# Binding the edge of a β-sheet in a clostridial repressor

The edge of a β-sheet poses a particular chemical problem. Its backbone offers hydrogen bonds to a strand laid alongside, but water satisfies those groups too, and almost any sequence has a backbone. A binder must therefore also suit the surrounding side chains, which here mix hydrophobic and charged groups.

The target is a transcriptional repressor from Clostridia, or possibly one domain of it: MDVKSRTLRNTHQRQLVLDIVRSSFDHPTAGEVYERARLQDSTISKGTVYRNLKLLSELGEIRKLEMPFGSDHYDFNLEEHYHFLCRRCNKTVDLSIEYRKELNEVPPPAAGYSIEQHRLLLIGLCSDCNT

The starting design is a 77-residue minibinder: MPTIELTVILRSRDGRRRLVVHARAVFDGDTARVRITVRDLGTGRIRVYEQDIDLAGADDPVVYLINLALRAAEAAQ

Modelled complex:
């Protein structure tokens, strides 16, 4: 089997996954990324999509939003910001509230820790689910 | 019920230790049930704290929760 051909195919499929996340403003789940990727490459497997999402997250090219329930979501926006999760439909949206970077500068306890990062998730019902 | 989940990533001054503190606050009016998990990323050790809090008169529940997370991290040392 030709190693160059496998490498080019793997690079193409990784780029496809990345492009889908970059064009998705709705914080898709891995399953949603797979369904969208399949529309462009009918041969792509779920396993390939999941592996590439993991790789791209580890490389810092996208952000994985770990959720307390349901599937994790993926976000192309690497800037610090806050999210809302609807507990009924599992939609995740960016909050318009500005990130409060000053909260990372609270003096550490006597134990000698500093805050490297904080993240906030608000959970409730979106307008569609609240009516 | 409205819920706030706060995650704070802490780094020790010598850079050798990182803690992930996760606080989940479930609100009922001005009170909340808070579960705090402190995870040491180096050892894998986990400590869990639960308490009820009264936020009546609190100006900023996020600041309150950050301070609570910091106290839990110190207790877990």
């Amino acid at each position: 089997m030709d190693v160059k051909s496998r490498t080019l195919r793997n690079t193409h499929q990784r780029q496809l996954v990345l492009d889908i996340v970059r064009s998705s403003f709705d914080h898709p789940t891995a399953g949603e990324v797979y369904e969208r990727a399949r529309l462009q490459d009918s041969t792509i497997s779920k396993g390939t999509v999941y592996r590439n999402l993991k790789l791209l997250s580890e490389l810092g090219e996208i952000r994985k939003l770990e959720m307390p329930f349901g599937s994790d979501h993926y976000d192309f926006n690497l800037e610090e910001h806050y999210h809302f999760l609807c507990r009924r439909c599992n939609k995740t949206v960016d909050l318009s509230i500005e990130y409060r970077k000053e909260l990372n500068e609270v003096p550490p306890p006597a134990a000698g820790y500093s805050i490297e990062q904080h993240r906030l998730l608000l959970i409730g019902l979106c307008s569609d689910c609240n009516t | 019920m409205p819920t706030i989940e706060l995650t704070v990533i802490l780094r020790s001054r010598d850079g050798r230790r990182r803690l992930v503190v996760h606080a989940r606050a479930v609100f009922d009016g001005d009170t909340a049930r808070v579960r705090i998990t402190v995870r040491d990323l180096g050892t894998g050790r986990i400590r869990v704290y639960e308490q009820d809090i009264d936020l009546a008169g609190a100006d900023d529940p996020v600041v309150y929760l950050i301070n609570l997370a910091l106290r839990a991290a110190e207790a877990a040392q």

All structures and outcomes here are computed predictions, untested by experiment.

The binder's first strand pairs with the target from Ser114 to Ile123, and its helix lies against target Leu103, Pro109 and Ile115. Every edit is to the binder. Each trial is built on and compared with the running best, initially the starting design.

## The first strand and the helix

Trial 1 changes Met1 to Gly and Leu70 to Tyr, and is predicted to be neutral. Met1 only grazes the target, so Gly gives up little. On the helix, Tyr70 keeps leucine's contacts with target Pro109 and Ile115, spreads along Val106 to Pro108, and hydrogen-bonds to the Val106 backbone. The wider footprint brings no net gain, and neither edit is kept.

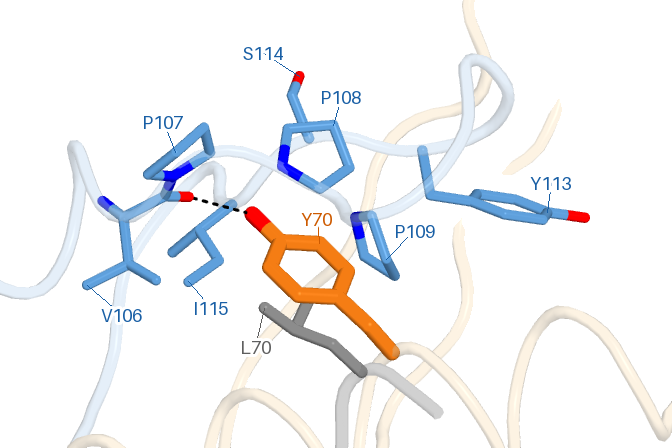
Leu70 to Tyr beside target Val106 to Pro109 and Ile115, with the old side chain gray, the new one orange and target residues blue. Here and below, any dashes link polar atoms that lie close in one sampled model; only those that persist from model to model count as bonds in the text.

Trial 2 changes Glu5 to Phe, and predicted binding is improved. Glu5, in the first strand, lies against target Pro68 and Ile123. Phe5 keeps the backbone bond to target Leu121 and rests on Met67, Pro68 and Leu121. This nonpolar patch probably suits an aromatic ring better than a carboxylate, which is costly to strip of water. The design becomes the running best.

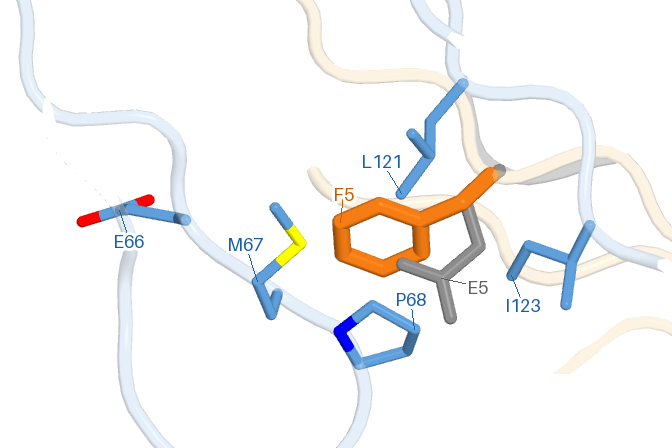
Glu5 to Phe with target Met67, Pro68, Leu121 and Ile123.

In trial 3, Val8 to Leu leaves predicted binding unchanged. The longer side chain still touches target Ile115 and reaches His118, but binder Leu6 loses its contact with that histidine. One contact seems to replace another, and Val8 stays.

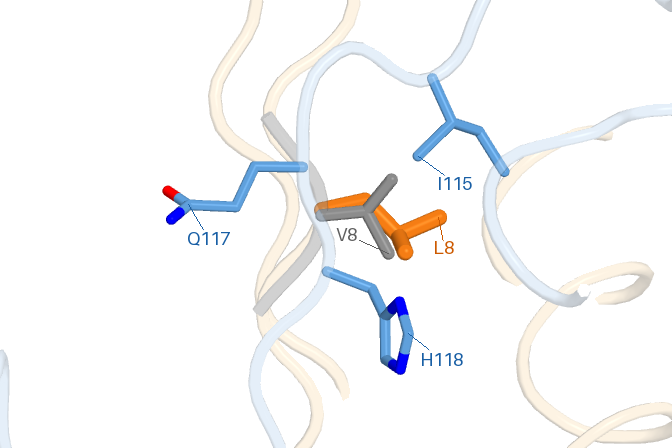
Val8 to Leu with target Ile115, Gln117 and His118.

Trial 4 combines Phe5 to Tyr, Leu10 to Val and Leu70 to Ile, with a neutral predicted effect. Tyr5 covers the same patch as Phe5. Val10, in the first strand, retains target Tyr113 and Ile115 and adds Ser114, while Ile70 trades target Pro109 for Pro107. These similar side chains appear to do similar jobs, and the running best stands.

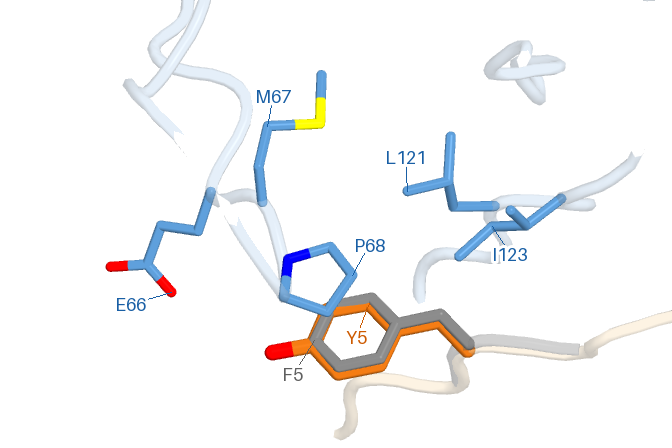
Phe5 to Tyr with target Met67, Pro68 and Leu121.

## Charged residues around the paired strands

Trial 5 changes Arg18 to Lys, Asn67 to Gln and Leu70 to Ile. Predicted binding is unchanged. From the second strand, Lys18 forms the same salt bridge to target Glu116 as arginine. On the helix, Gln67 stays marginal to target Val106, and Ile70 keeps leucine's partners. Nothing is carried forward.

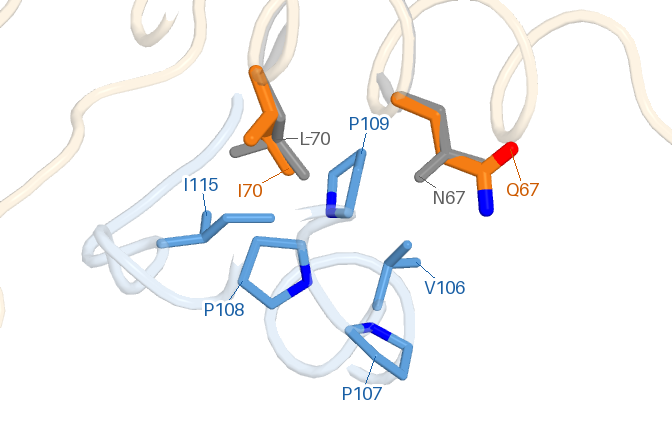
Leu70 to Ile and Asn67 to Gln with target Val106 to Pro109 and Ile115.

Trial 6 pairs Arg18 to Lys with Asp60 to Glu and is predicted to be neutral. Lys18 again meets target Glu116, and Glu60 preserves the salt bridge from a binder loop to target Arg100. Both pairings seem to tolerate a different side chain of the same charge. The edits are set aside.

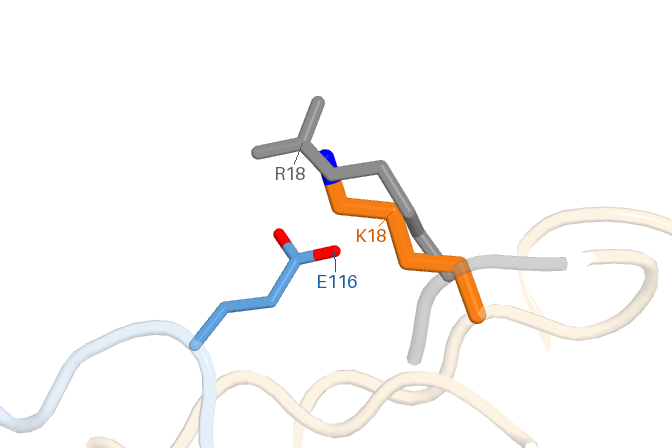
Arg18 to Lys with target Glu116.

Trial 7 makes the edits Leu10 to Ile, Arg24 to Ala and Arg39 to Tyr, and predicted binding holds level. Ile10 keeps target Tyr113 but loses Ile115. Ala24, in the second strand, gives up a faint touch on target Pro68 and Phe69, and Tyr39, in the third, drops a salt bridge to target Glu66. These contacts appear dispensable, but the edits are not kept.

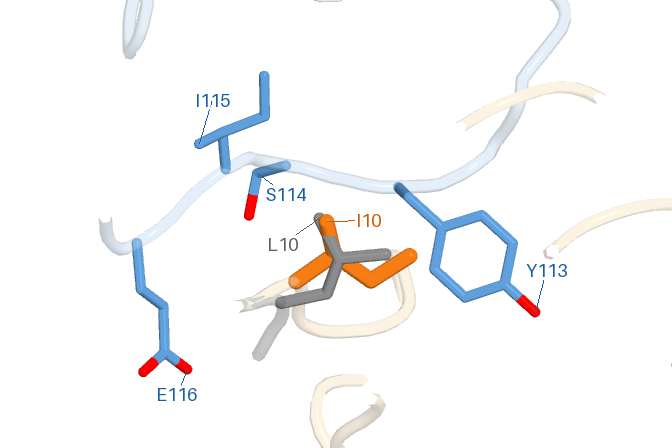
Leu10 to Ile with target Tyr113 to Glu116.

In trial 8, Arg17 to Tyr and Val62 to Lys are together predicted to be neutral. In the second strand, Tyr17 replaces a hydrogen bond to target Tyr113 with nonpolar contact. On the helix, Lys62 lies along target Leu103 and Leu120 but brings its positive charge near Arg100. Repulsion may offset the extra packing, and the running best is retained.

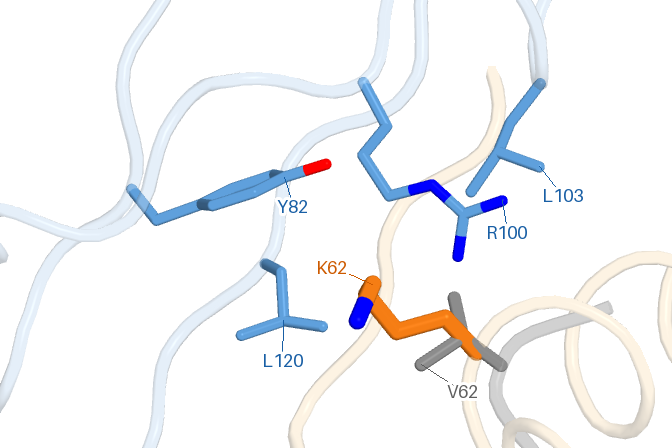
Val62 to Lys with target Arg100, Leu103 and Leu120.

Trial 9 changes Thr7 to Ile, His22 to Lys and Ala69 to Ser, a set predicted to be beneficial. Ile7 keeps the backbone pairing with target Arg119, and helix position 69 has no steady target contact in either form. In the second strand, Lys22 turns a hydrogen bond with target Glu66 into a salt bridge. That is a plausible source of the gain, although this trial cannot isolate it. All three edits enter the running best.

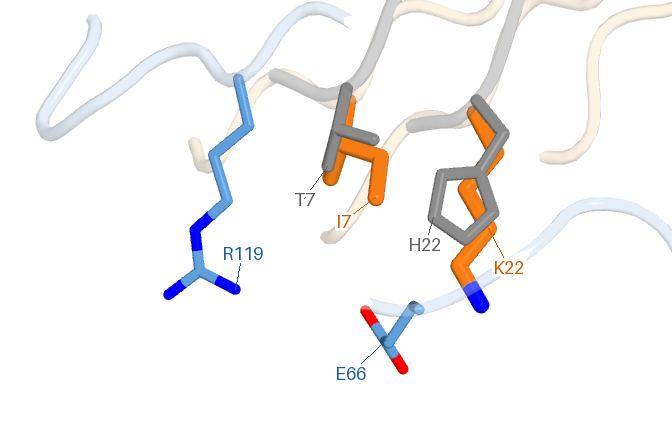
Thr7 to Ile and His22 to Lys with target Glu66 and Arg119.

## The two ends of the pairing

Trial 10 changes Arg11 to Ala, Arg13 to Ile and Glu74 to Lys. Predicted binding is greatly reduced. Arg11 pairs with the backbone of target Ser114 and forms a salt bridge to Glu116, and Ala11 keeps neither. Ile13, in the following loop, loses the backbone bond to target Gly112, while helix residue 74 moves from target Ala111 to Tyr113. The binder shifts, and even at the far end Ile4 replaces Thr3 as the partner of target Ile123. Loss of an anchor around Arg11 could explain this, but the edits share responsibility and all are dropped.

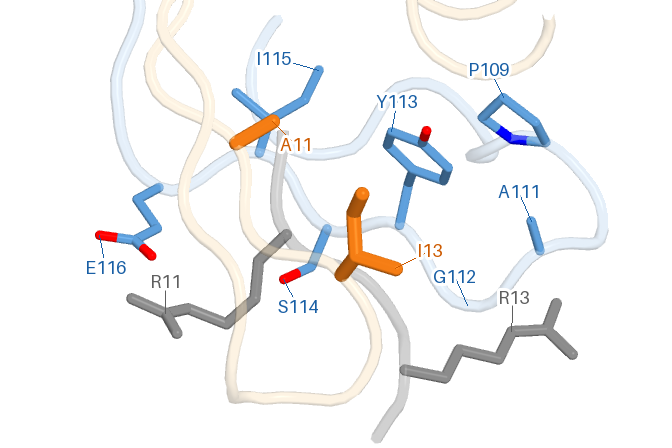
Arg11 to Ala and Arg13 to Ile with target Gly112 to Glu116.

Trial 11 introduces Thr3 to Ile, Leu70 to Arg and Arg71 to Glu, without changing predicted binding. Ile3 meets target Ile123 as threonine does. Arg70 hydrogen-bonds to the backbone of target Val106 and Pro107, keeps Ile115 and loses Pro109. Position 71 has no steady target contact. The new polar bonds may only repay their cost in desolvation, and no edit is adopted.

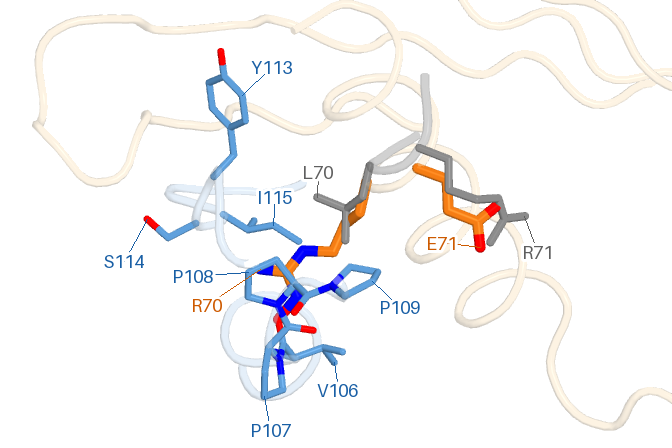
Leu70 to Arg and Arg71 to Glu with target Val106 to Pro109 and Ile115.

For trial 12, the edits are Arg13 to Ala, Leu70 to Arg and Gln77 to Glu, and the prediction is neutral. Ala13 preserves the backbone bond to target Gly112, so that bond does not require arginine. Arg70 again bonds to target Pro107, and the terminal Glu77 still touches target Tyr113. The running best is unaltered.

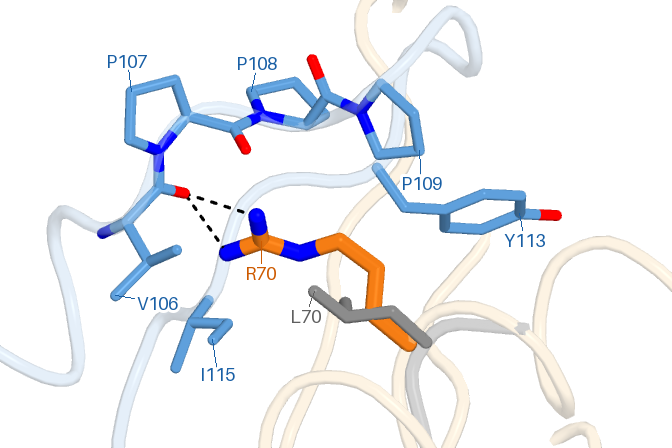
Leu70 to Arg with target Val106 to Pro109 and Ile115.

Trial 13 joins Thr3 to Ile with Arg24 to Leu, and predicted binding is improved. Ile3 retains its contacts with target Ile123. Leu24 settles against target Pro68, which arginine only brushes, extending the nonpolar cover beside binder Phe5. Since Ile3 also appears in neutral trial 11, Leu24 is the likelier contributor, though it is never tested alone. Both edits are carried forward.

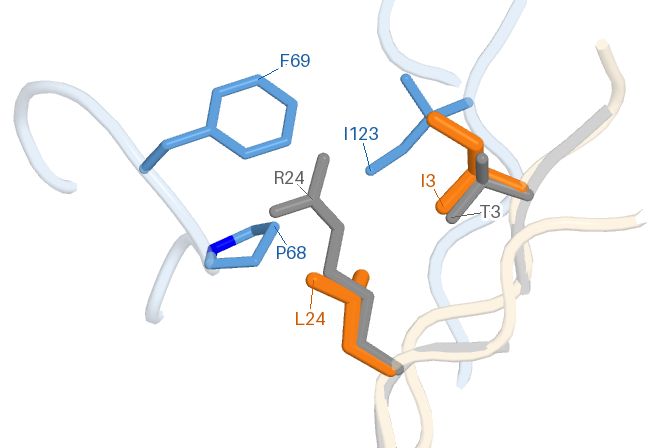
Thr3 to Ile and Arg24 to Leu with target Pro68, Phe69 and Ile123.

## Along the first strand

Trial 14 reverts Ile7 to Thr, which is predicted to be neutral. Both β-branched residues pair with target Arg119 through the backbone. This suggests that Ile7 contributes little to the gain in trial 9. It remains in the running best.

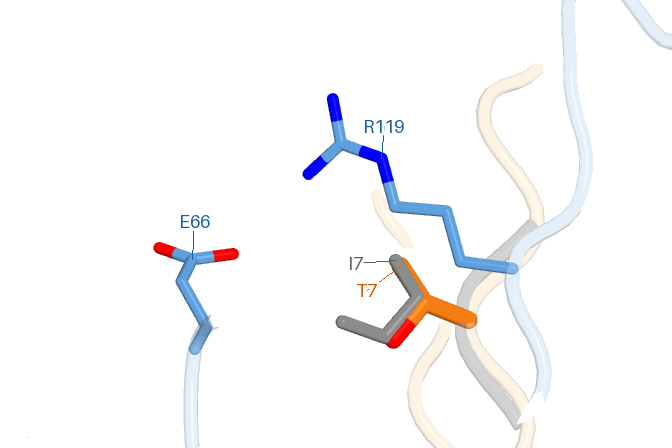
Ile7 to Thr with target Glu66 and Arg119.

Trial 15 changes Pro2 to Arg, Leu6 to Tyr and Ile7 to Pro, and is predicted to be deleterious. Position 2 remains marginal, and Tyr6 touches target His118 as leucine does. Pro7 contacts target Arg119 and keeps a backbone bond to it, while binder Val62 loses target Leu120. These contacts do not clearly explain the decline. Proline lacks an amide hydrogen and may strain the strand, but its effect is not isolated. The set is discarded.

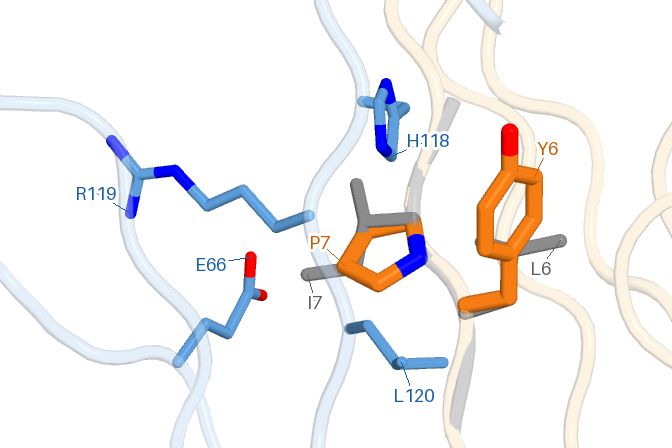
Ile7 to Pro and Leu6 to Tyr with target His118, Arg119 and Leu120.

With Phe5 to Lys, Arg11 to Leu and Leu19 to Gly, trial 16 shows a large fall in predicted binding. Lys5 touches target Leu122, giving up the patch around Pro68 and the backbone bond to Leu121. Leu11 touches target Ile115 but loses the bonds to Ser114 and Glu116. Gly19 removes a contact with target Tyr113 and may also loosen the binder's second strand. Any of these losses could matter, and none of the edits is kept.

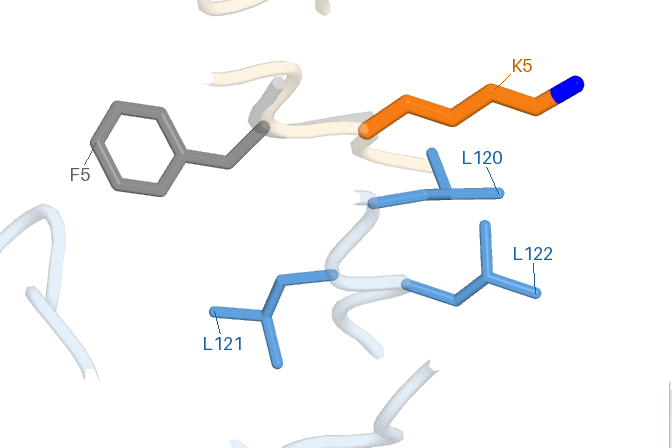
Phe5 to Lys, with the old binder laid onto the new pose, beside target Leu120 to Leu122.

Trial 17 changes Ile9 to Lys and Gln77 to Tyr, leaving predicted binding unchanged. Lys9 keeps the backbone bonds to target Glu116 and Gln117 and adds a hydrogen bond to Gln117, but sits near the like charge of Arg119. Tyr77 loses glutamine's hydrogen bond to target Tyr113. Gains and losses may cancel, and the running best stays.

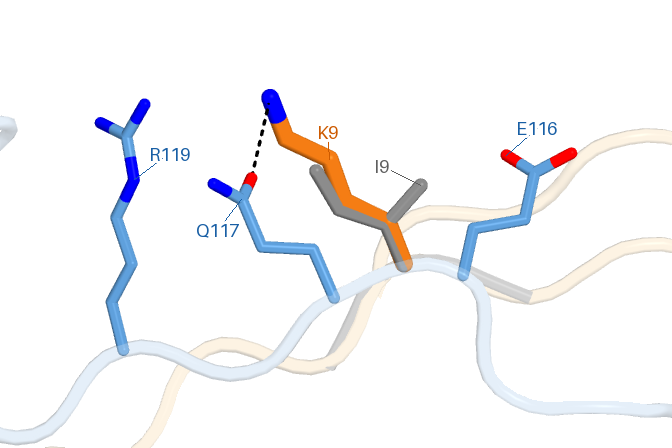
Ile9 to Lys with target Glu116, Gln117 and Arg119.

## What the target favors

The best design overall comes from trial 13: MPIIFLIVILRSRDGRRRLVVKALAVFDGDTARVRITVRDLGTGRIRVYEQDIDLAGADDPVVYLINLSLRAAEAAQ

It carries Thr3 to Ile, Glu5 to Phe, Thr7 to Ile, His22 to Lys, Arg24 to Leu and Ala69 to Ser. Its predicted binding is greatly improved over the start, and the interface is modelled with confidence.

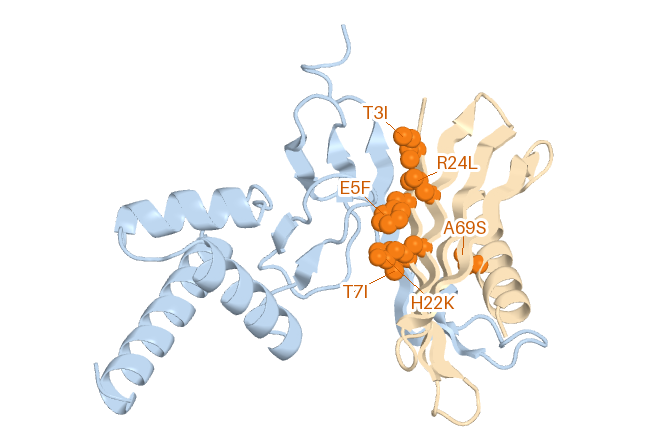
The final complex, with the target pale blue, the binder pale orange and the side chains that differ from the start as orange spheres.

The predictions favor unbroken backbone pairing through binder positions 3, 5, 7, 9 and 11, capped by the bond from position 13 to target Gly112. The clearest side-chain preference is an aromatic ring at position 5 over target Met67, Pro68 and Leu121. Leu24 beside it and Lys22 opposite target Glu66 are favored on less direct evidence.

Elsewhere, the favored designs keep Arg11 and a positive residue at 18 facing target Glu116, an acid at 60 facing target Arg100, and hydrophobic residues at 10 and 19 against target Tyr113. Helix position 70 tolerates varied side chains, with no evident reward for extra contacts.

The predictions argue against a charge at position 5 and, with the caution due to combined edits, against replacing Arg11 with a nonpolar residue or putting proline at 7 or glycine at 19.